A surface rich in lysine and arginine poses a particular problem for an antibody: the charged tips of these side chains are costly to remove from water, while their long hydrocarbon stems suit nonpolar neighbours. The site considered here, on a DUF1543 domain-containing protein from an Actinomycetes bacterium, mixes such residues with glutamines and small side chains across helix, strand and loop.

The target sequence is: MSKLYAVLLGGSGGPGRLSEDHETVFVVADTEKSARQQARAKWSGHGKGHVDALECLDVIDGHRVMLEGGAAPSQGVFISYNDEPFDEGND

The starting antibody Fv is: VH: EVQLVESGGGVVQPGGSLRLSCVASGFTFSDYSMNWVRQAPGKGLEWVAFVSFDGILKYYAESVRGRFTISRDDSKNTVFLQMDSLRPEDTAIYYCAKEYESEDPFETDDVLDHWGQGTLVTVSS VL: QSALTQPASVSGSPGQSITISCTGTTSPFRSEDPISWYQQHPGKAPKAIIFDDDKLFSGISNRFSGSKFGNTASLTISGLQAEDEADYYCAAPASKFIQLFGGGTKVTVL

Predicted starting complex, target first:
Amino acid sequence: MSKLYAVLLGGSGGPGRLSEDHETVFVVADTEKSARQQARAKWSGHGKGHVDALECLDVIDGHRVMLEGGAAPSQGVFISYNDEPFDEGND
Amino acid sequence: EVQLVESGGGVVQPGGSLRLSCVASGFTFSDYSMNWVRQAPGKGLEWVAFVSFDGILKYYAESVRGRFTISRDDSKNTVFLQMDSLRPEDTAIYYCAKEYESEDPFETDDVLDHWGQGTLVTVSS
Amino acid sequence: QSALTQPASVSGSPGQSITISCTGTTSPFRSEDPISWYQQHPGKAPKAIIFDDDKLFSGISNRFSGSKFGNTASLTISGLQAEDEADYYCAAPASKFIQLFGGGTKVTVL
Repeated sequence: MSKLYAVLLGGSGGPGRLSEDHETVFVVADTEKSARQQARAKWSGHGKGHVDALECLDVIDGHRVMLEGGAAPSQGVFISYNDEPFDEGND
Repeated sequence: EVQLVESGGGVVQPGGSLRLSCVASGFTFSDYSMNWVRQAPGKGLEWVAFVSFDGILKYYAESVRGRFTISRDDSKNTVFLQMDSLRPEDTAIYYCAKEYESEDPFETDDVLDHWGQGTLVTVSS
Repeated sequence: QSALTQPASVSGSPGQSITISCTGTTSPFRSEDPISWYQQHPGKAPKAIIFDDDKLFSGISNRFSGSKFGNTASLTISGLQAEDEADYYCAAPASKFIQLFGGGTKVTVL
């Protein structure tokens, strides 16, 4: 059964950046192992990225999270609905 | 004992196609991501393709993107490489390789701990 | 990383130590750039010897050691033996799930 996961990623921020960058991404997966791999595929920094933390979002504030399938989704429900893709160089 | 046995290599003309197979044994195949790596005669190693353990993620070297397709069939413990629009520069020994799986689920060691003996692909006119 | 540079060859006499360098184009190497090393004898498949910069695979002689500093990783073979004559490749992640190999180093035992 597919579940929603929040995944904290860490890794290199790119040339000239000494500190690690971190990103939180969201994935739908059947297992934690799949969630970790799919999350790393969404890493936007340099290199391979790594998983720092993972949490299954099953029940939030007393409400069960339910997933309903849809057409091929865009880059993420809340990331792309009104913005340019990140790698276009815009703030 | 982990074993990876490649097959399907041969001689083809430019523009031809081949399908490579790699049959795995000695480990739980469905738990491991798999890779193809090639080596042209007298040359070094070149990574070619990746498929995740669950088949969801697939990645390709730029030199083969759009021409090669990796896939897996866990019921047969087999990973495949479909090679289309073959070129002379695709001539190489093709190795199937298994990713190492760390005991720590948060560790990602992208190292290829077991390799097959390879299958030769020759693309010549 | 977009390229890994290794010397084409390194030689040594039996019992000596030799070092093979692997230099990346993105400096410095980070914790997210684990370096692995592979040994390949003529006519044989590569064999993994080092992962995560300095960890030996089971069954690999402790005469092999790895290190990483700045944008250079090193494989050191101490107590060089005839059977160490082989090609050696470093590898690092190029991006997500994509591996990059160095050009390889031929080790000759004189």

Heavy- and light-chain residues carry the prefixes H: and L:, and target residues have none. Numbering runs sequentially along each chain and follows no antibody scheme. All structures and binding effects are computational estimates that remain to be confirmed by experiment. Each mutant is made from and compared with the running best, initially the starting Fv.

The first mutant combines H:D31E, H:S52L and H:D109L, and its predicted binding is reduced. The backbone hydrogen bond from H:31 to K33 survives, while H:109 gives up only a marginal contact with K48. H:L52 rests against Q37, but the neighbouring hydrogen bonds from H:S33 to Q37 and H:D54 to S34 disappear, as does the contact of H:I56 with Q38. The larger leucine may crowd this region against the target helix.

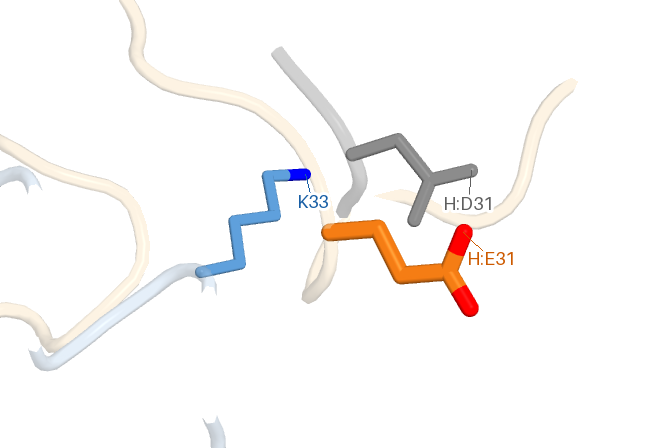
H:D31E beside K33, with the old side chain in gray, the new one in orange and the target in blue. The close-ups each come from a single predicted structure, whose polar contacts are dashed; the text counts only contacts that most of the models share.

Together, H:Y59R, H:P105A and H:D110N are predicted to be severely damaging. The complex cannot be modelled reliably, so only the earlier contacts offer clues. H:D110 pairs with both R40 and K48 in the running best, and neutral asparagine cannot form those salt bridges. Added positive charge near A41 and loss of the proline whose backbone bonds to R36 may also contribute.

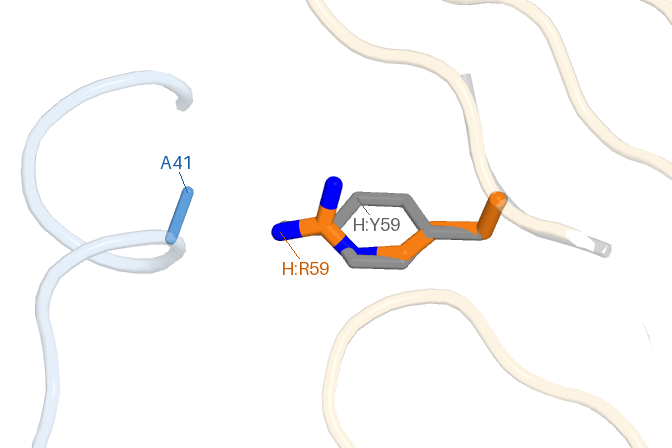
H:Y59R with target residue A41.

With H:L57F and L:R30H, the Fv is a poorer predicted binder. H:F57 adds Q38 to its contacts with Q37 and A41, but H:I56 loses Q38, and the hydrogen bonds from H:D54 to S34 and H:P105 to R36 are lost. L:H30 lies against S12 without the arginine's bond to the R17 backbone. Extra packing, including some on R36 and K48, apparently fails to repay the lost polar contacts.

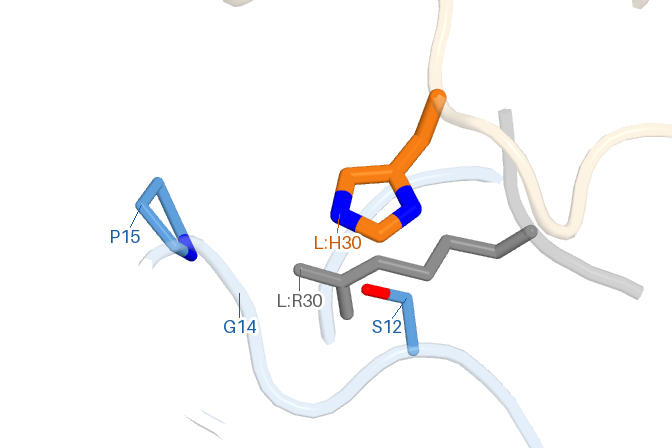
L:R30H near S12, G14 and P15, with the old binder superimposed on the new pose.

Predicted affinity decreases sharply with H:L57W, H:D110E and L:R30H, and no dependable binding geometry emerges. Because L:H30 allows a defined complex in the preceding mutant, suspicion falls on the other changes or on the combination. Tryptophan may be too bulky beside Q37 and A41, and glutamate may carry its charge past the position that serves R40 and K48.

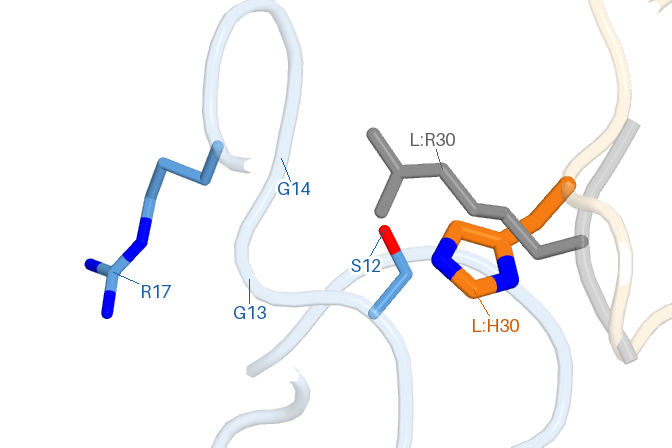
L:R30H near S12, G13, G14 and R17, with the mutant superimposed on the earlier design's pose.

The mutant carrying H:S52Y, H:F53L and L:S95N comes out far behind in the prediction. Its placement on the target is uncertain. In the running best, H:F53 covers K33, S34 and Q37, whereas H:S52 only grazes Q37 and L:S95 brushes G47 and K48. A tyrosine at H:52 could crowd the helix, as suspected for leucine, though the changes cannot be separated.

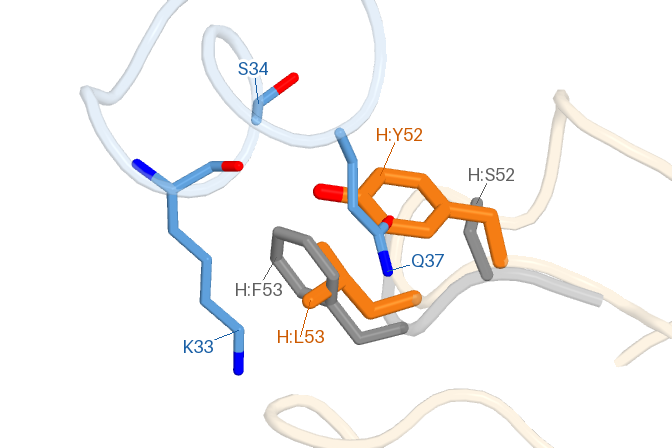
H:S52Y and H:F53L beside K33, S34 and Q37, with the mutant overlaid on the earlier design's pose.

Introducing H:S33D, H:E101D and L:E32Y reduces predicted binding. H:D33 still hydrogen-bonds to Q37, and H:D101 still pairs with K33. L:Y32 keeps the contacts with G11 and H50, adds a bond to the S12 backbone and removes a negative charge from beside E20. These contacts look favourable and do not explain the result.

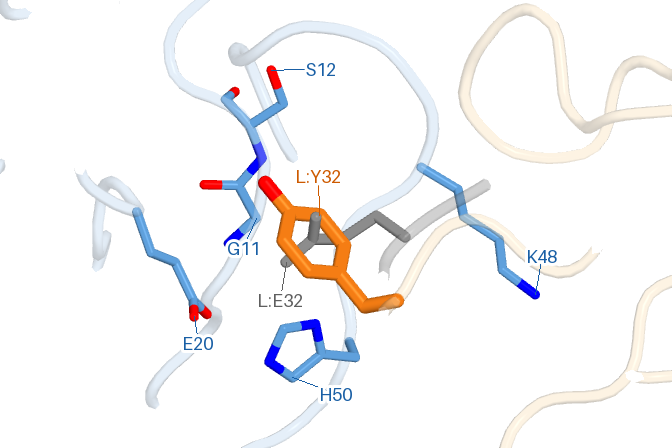
L:E32Y among G11, S12, E20, K48 and H50.

H:L57V with L:R30Y leaves predicted binding essentially unchanged. The valine keeps A41 and touches Q38 in place of Q37. The tyrosine exchanges the bond to the R17 backbone for a broad contact with S12, G14, P15 and H46. Elsewhere, H:Y59 and L:K96 gain hydrogen bonds while H:F106 leaves D52. Gains and losses seem to balance, and the starting Fv remains the running best.

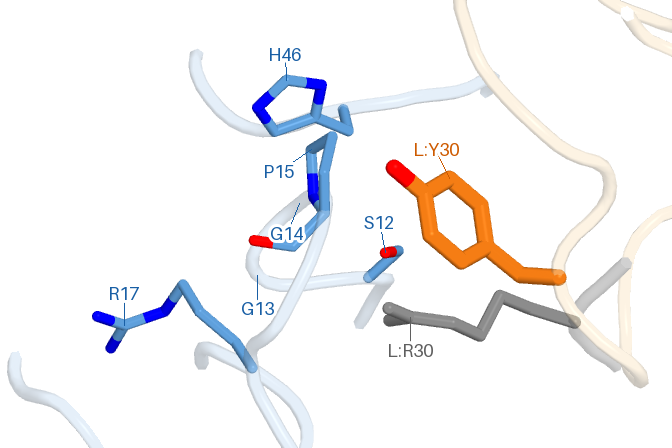
L:R30Y with S12, G13, G14, P15, R17 and H46.

With H:S33N and L:P34E, predicted affinity increases. H:N33 preserves the hydrogen bond to Q37, and L:E34 forms a salt bridge with K48 where proline offered only packing. L:E32 also leaves H50 and the like-charged E20 and bonds to the S12 backbone, although H:D110 loses its bridge to R40. The new charge pair is a plausible source of the gain, but it is not tested alone. Both changes are carried forward.

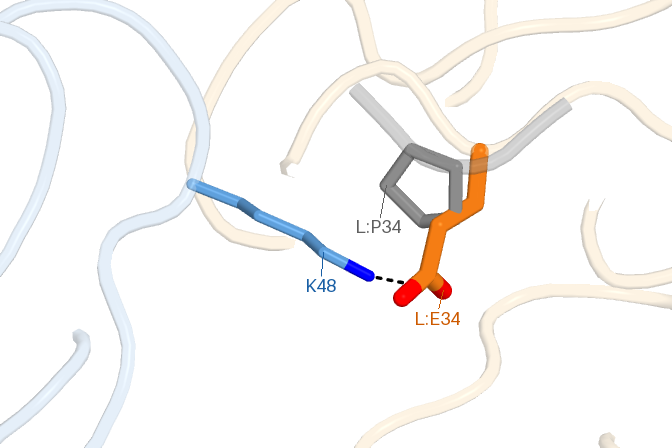
L:P34E beside target residue K48.

The pair H:I56T and L:K96E is predicted to be tolerated, without clear benefit. H:T56 hydrogen-bonds to Q38 where isoleucine packed against it. L:E96 trades hydrogen bonds with R40 and W43 for a salt bridge to R40 and a bond to the G49 backbone. H:D110 regains R40, but L:E32 loses its bond to S12 and returns to the vicinity of E20, perhaps offsetting the new charge pairs. Neither change is kept.

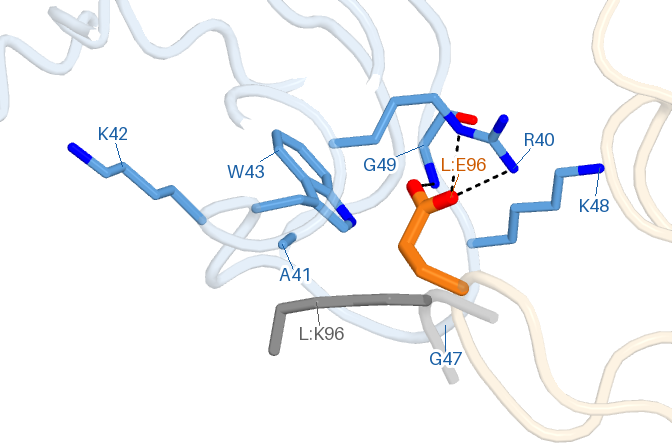
L:K96E with R40, A41, K42, W43, G47, K48 and G49.

Combining H:T108V and L:F97L gives a poorer predicted binder. Valine resembles threonine in shape and keeps the backbone bond to K48, but has no hydroxyl for the side-chain bond. L:L97 reaches Q37 and R40 but no longer A41. The salt bridge from H:D110 to K48 and the contacts of L:K96 with W43 also vanish, suggesting a looser fit around the target loop.

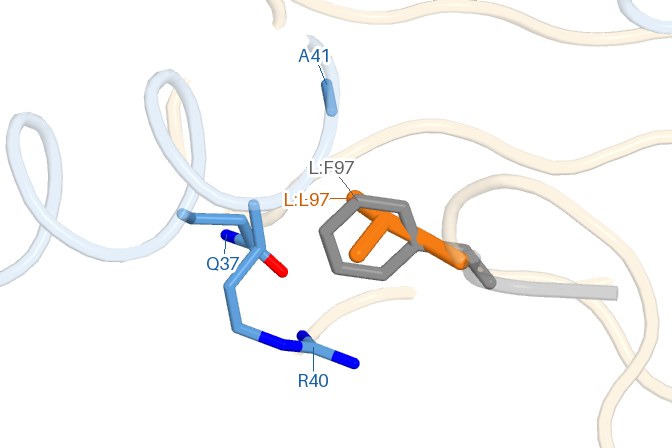
L:F97L beside Q37, R40 and A41.

When H:F53L accompanies H:E101T, predicted binding is reduced. Leucine touches the same K33, S34 and Q37 as phenylalanine, whereas the short, neutral H:T101 loses the salt bridge to K33 and finds no stable partner. The missing charge pair is the more evident explanation, although a smaller side chain at H:53 may also cover the helix less well.

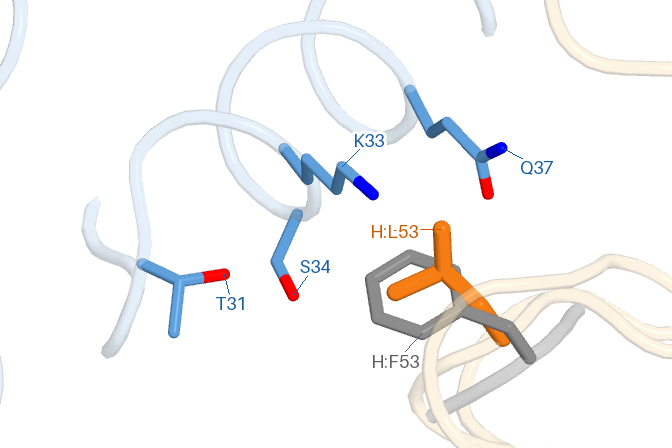
H:F53L with T31, K33, S34 and Q37.

The changes H:D31T and H:E101R put the mutant far behind in the prediction. No reliable complex is obtained. Both original acids engage K33, H:D31 through a backbone hydrogen bond and H:E101 through a salt bridge. Removing one negative charge and reversing the other probably makes this region repulsive to the lysine.

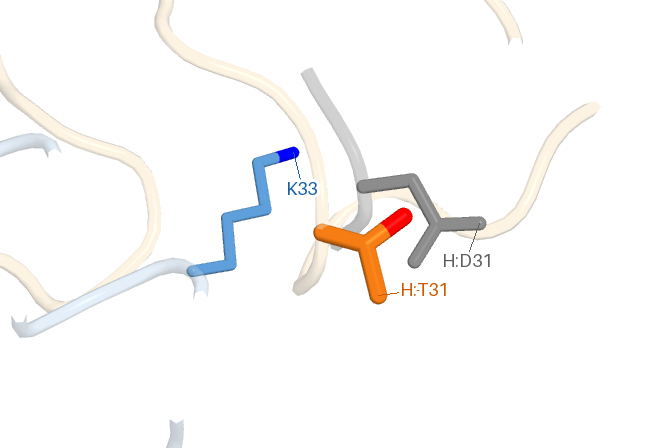
H:D31T next to target residue K33.

For H:D31E with H:P105K, predicted affinity decreases. H:E31 again retains the backbone bond to K33, but H:K105 loses the bond to R36 and makes no lasting contact. Nearby, H:T108 loses its packing against R40 and its backbone bond to K48. Proline may hold the third heavy-chain binding loop in a useful shape, which a flexible, positive lysine near R36 would be unlikely to preserve.

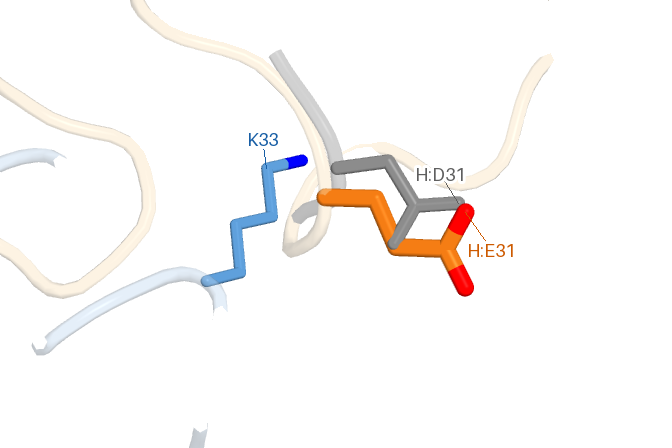
H:D31E shown with K33 of the target.

A mutant bearing H:E101D, H:T108S and L:E32F is a much poorer predicted binder. H:D101 maintains the bridge to K33. H:S108, despite its hydroxyl, loses both the hydrogen bonding to K48 and the packing against R40, so threonine's methyl group may help to position this residue. L:F32 lies against E20 and gives up the bond to S12, and L:K96 no longer packs against W43. Several of these losses may contribute.

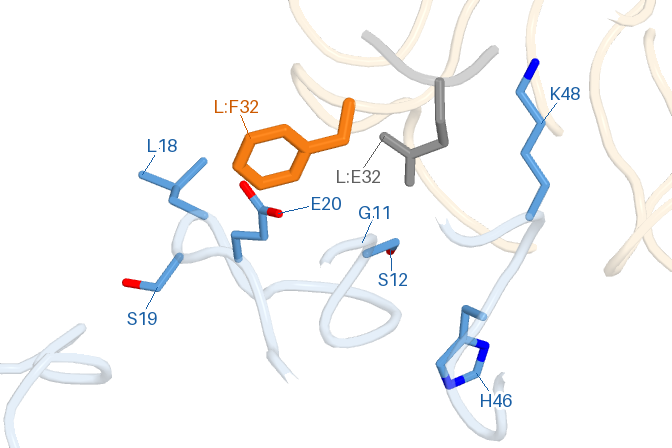
L:E32F among G11, S12, L18, S19, E20, H46 and K48.

H:Y59F together with L:P93V comes out ahead in the prediction. The direct contacts hardly differ: H:F59 still only skims A41, and L:V93 sits against K48 as the proline did. H:D110 recovers its salt bridge to R40, while L:K96 loses its packing against W43. A small adjustment of the loops may favour that bridge, but the contacts do not show which change is responsible. This mutant becomes the running best.

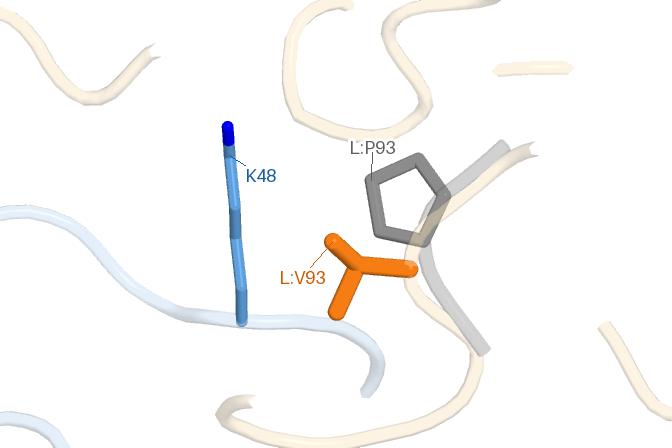
L:P93V alongside target residue K48.

On adding H:D109F, L:E32R and L:I35V, predicted binding is improved. L:R32 both packs against and hydrogen-bonds to H50, where the glutamate touched G11. Its positive charge may suit this part of the site, which includes the acidic E20 and D52. H:F109 makes only a glancing contact with K48, and L:V35, like the isoleucine, has no persistent partner. H:F106 gains A53 as H:T108 loses R40. The arginine offers the clearest rationale, though its effect is not isolated, and all three changes are retained.

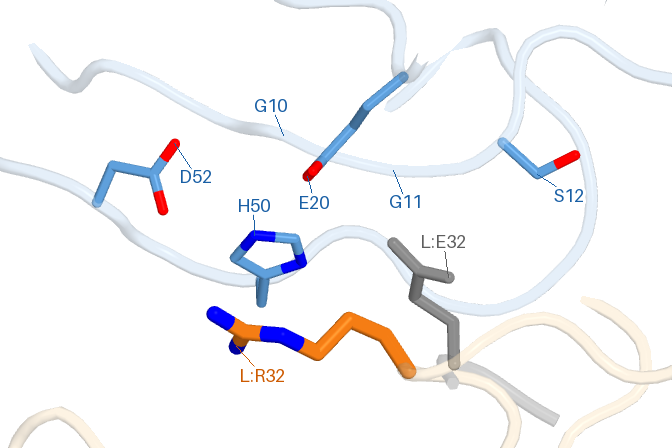
L:E32R with G10, G11, S12, E20, H50 and D52.

H:T108D and the reversion H:F109D leave predicted binding about the same. H:D108 keeps the backbone bond to K48 and replaces threonine's side-chain bond with a salt bridge and packing on R40. H:D109 has no stable contact, and L:F97 loses A41. The phenylalanine at H:109 may be dispensable, or the new bridge may mask its loss. The running best stays as it is.

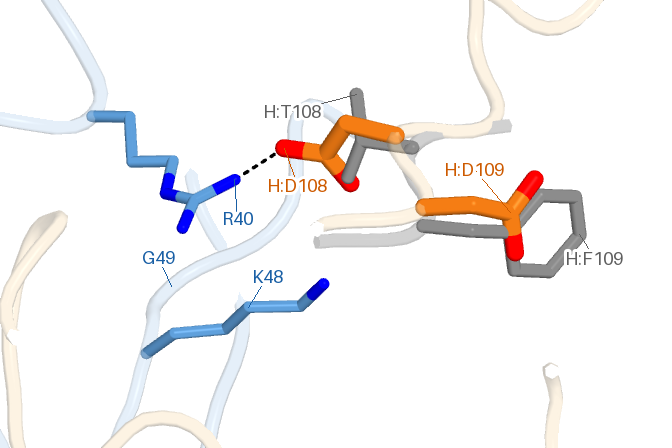
H:T108D and H:F109D near R40, K48 and G49.

The best design overall carries H:S33N, H:Y59F, H:D109F, L:E32R, L:P34E, L:I35V and L:P93V. It is a far better predicted binder than the starting Fv, and its interface is modelled with confidence.

Its sequence is: VH: EVQLVESGGGVVQPGGSLRLSCVASGFTFSDYNMNWVRQAPGKGLEWVAFVSFDGILKFYAESVRGRFTISRDDSKNTVFLQMDSLRPEDTAIYYCAKEYESEDPFETFDVLDHWGQGTLVTVSS VL: QSALTQPASVSGSPGQSITISCTGTTSPFRSRDEVSWYQQHPGKAPKAIIFDDDKLFSGISNRFSGSKFGNTASLTISGLQAEDEADYYCAAVASKFIQLFGGGTKVTVL

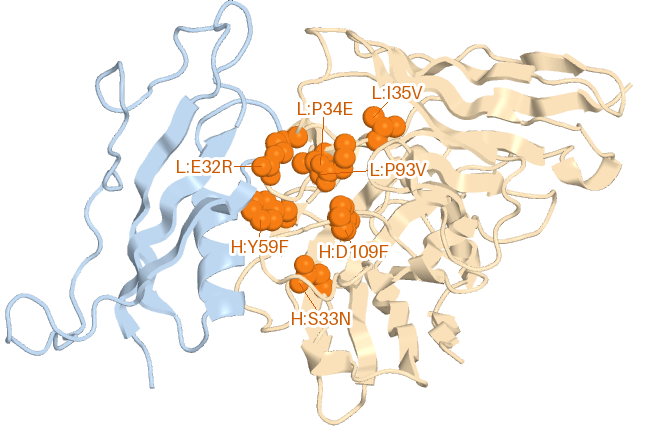
The whole final complex, with the target in pale blue, the binder in pale orange and side chains that differ from the start as orange spheres.

Against this target, the predictions favour acids placed directly opposite the basic residues: H:E101 for K33, H:D110 for R40 and K48, and L:E34 for K48, with L:V93 packing alongside. At H:108 they favour threonine bonding to K48 and tolerate aspartate pairing with R40, whereas mutants containing valine or serine fall behind. The preference for negative charge is local, since the best design has arginine at L:32, beside H50 and near E20.

Along the helix, the favoured arrangement combines hydrogen bonds from H:N33 to Q37, H:D54 to S34 and the H:P105 backbone to R36 with nonpolar cover from H:F53, H:F59, L:F97 and a modest aliphatic side chain at H:57. Because every mutant contains several changes, these preferences remain inferences. On that basis, the predictions argue against bulk at H:52, aromatic rings at H:57 or L:32, smaller replacements for H:F53 or L:F97, loss of the proline at H:105, and neutralising or reversing the acids at H:101 and H:110. Even exchanges between aspartate and glutamate at those last two positions appear only in poorer predicted binders, so reach may matter as well as charge.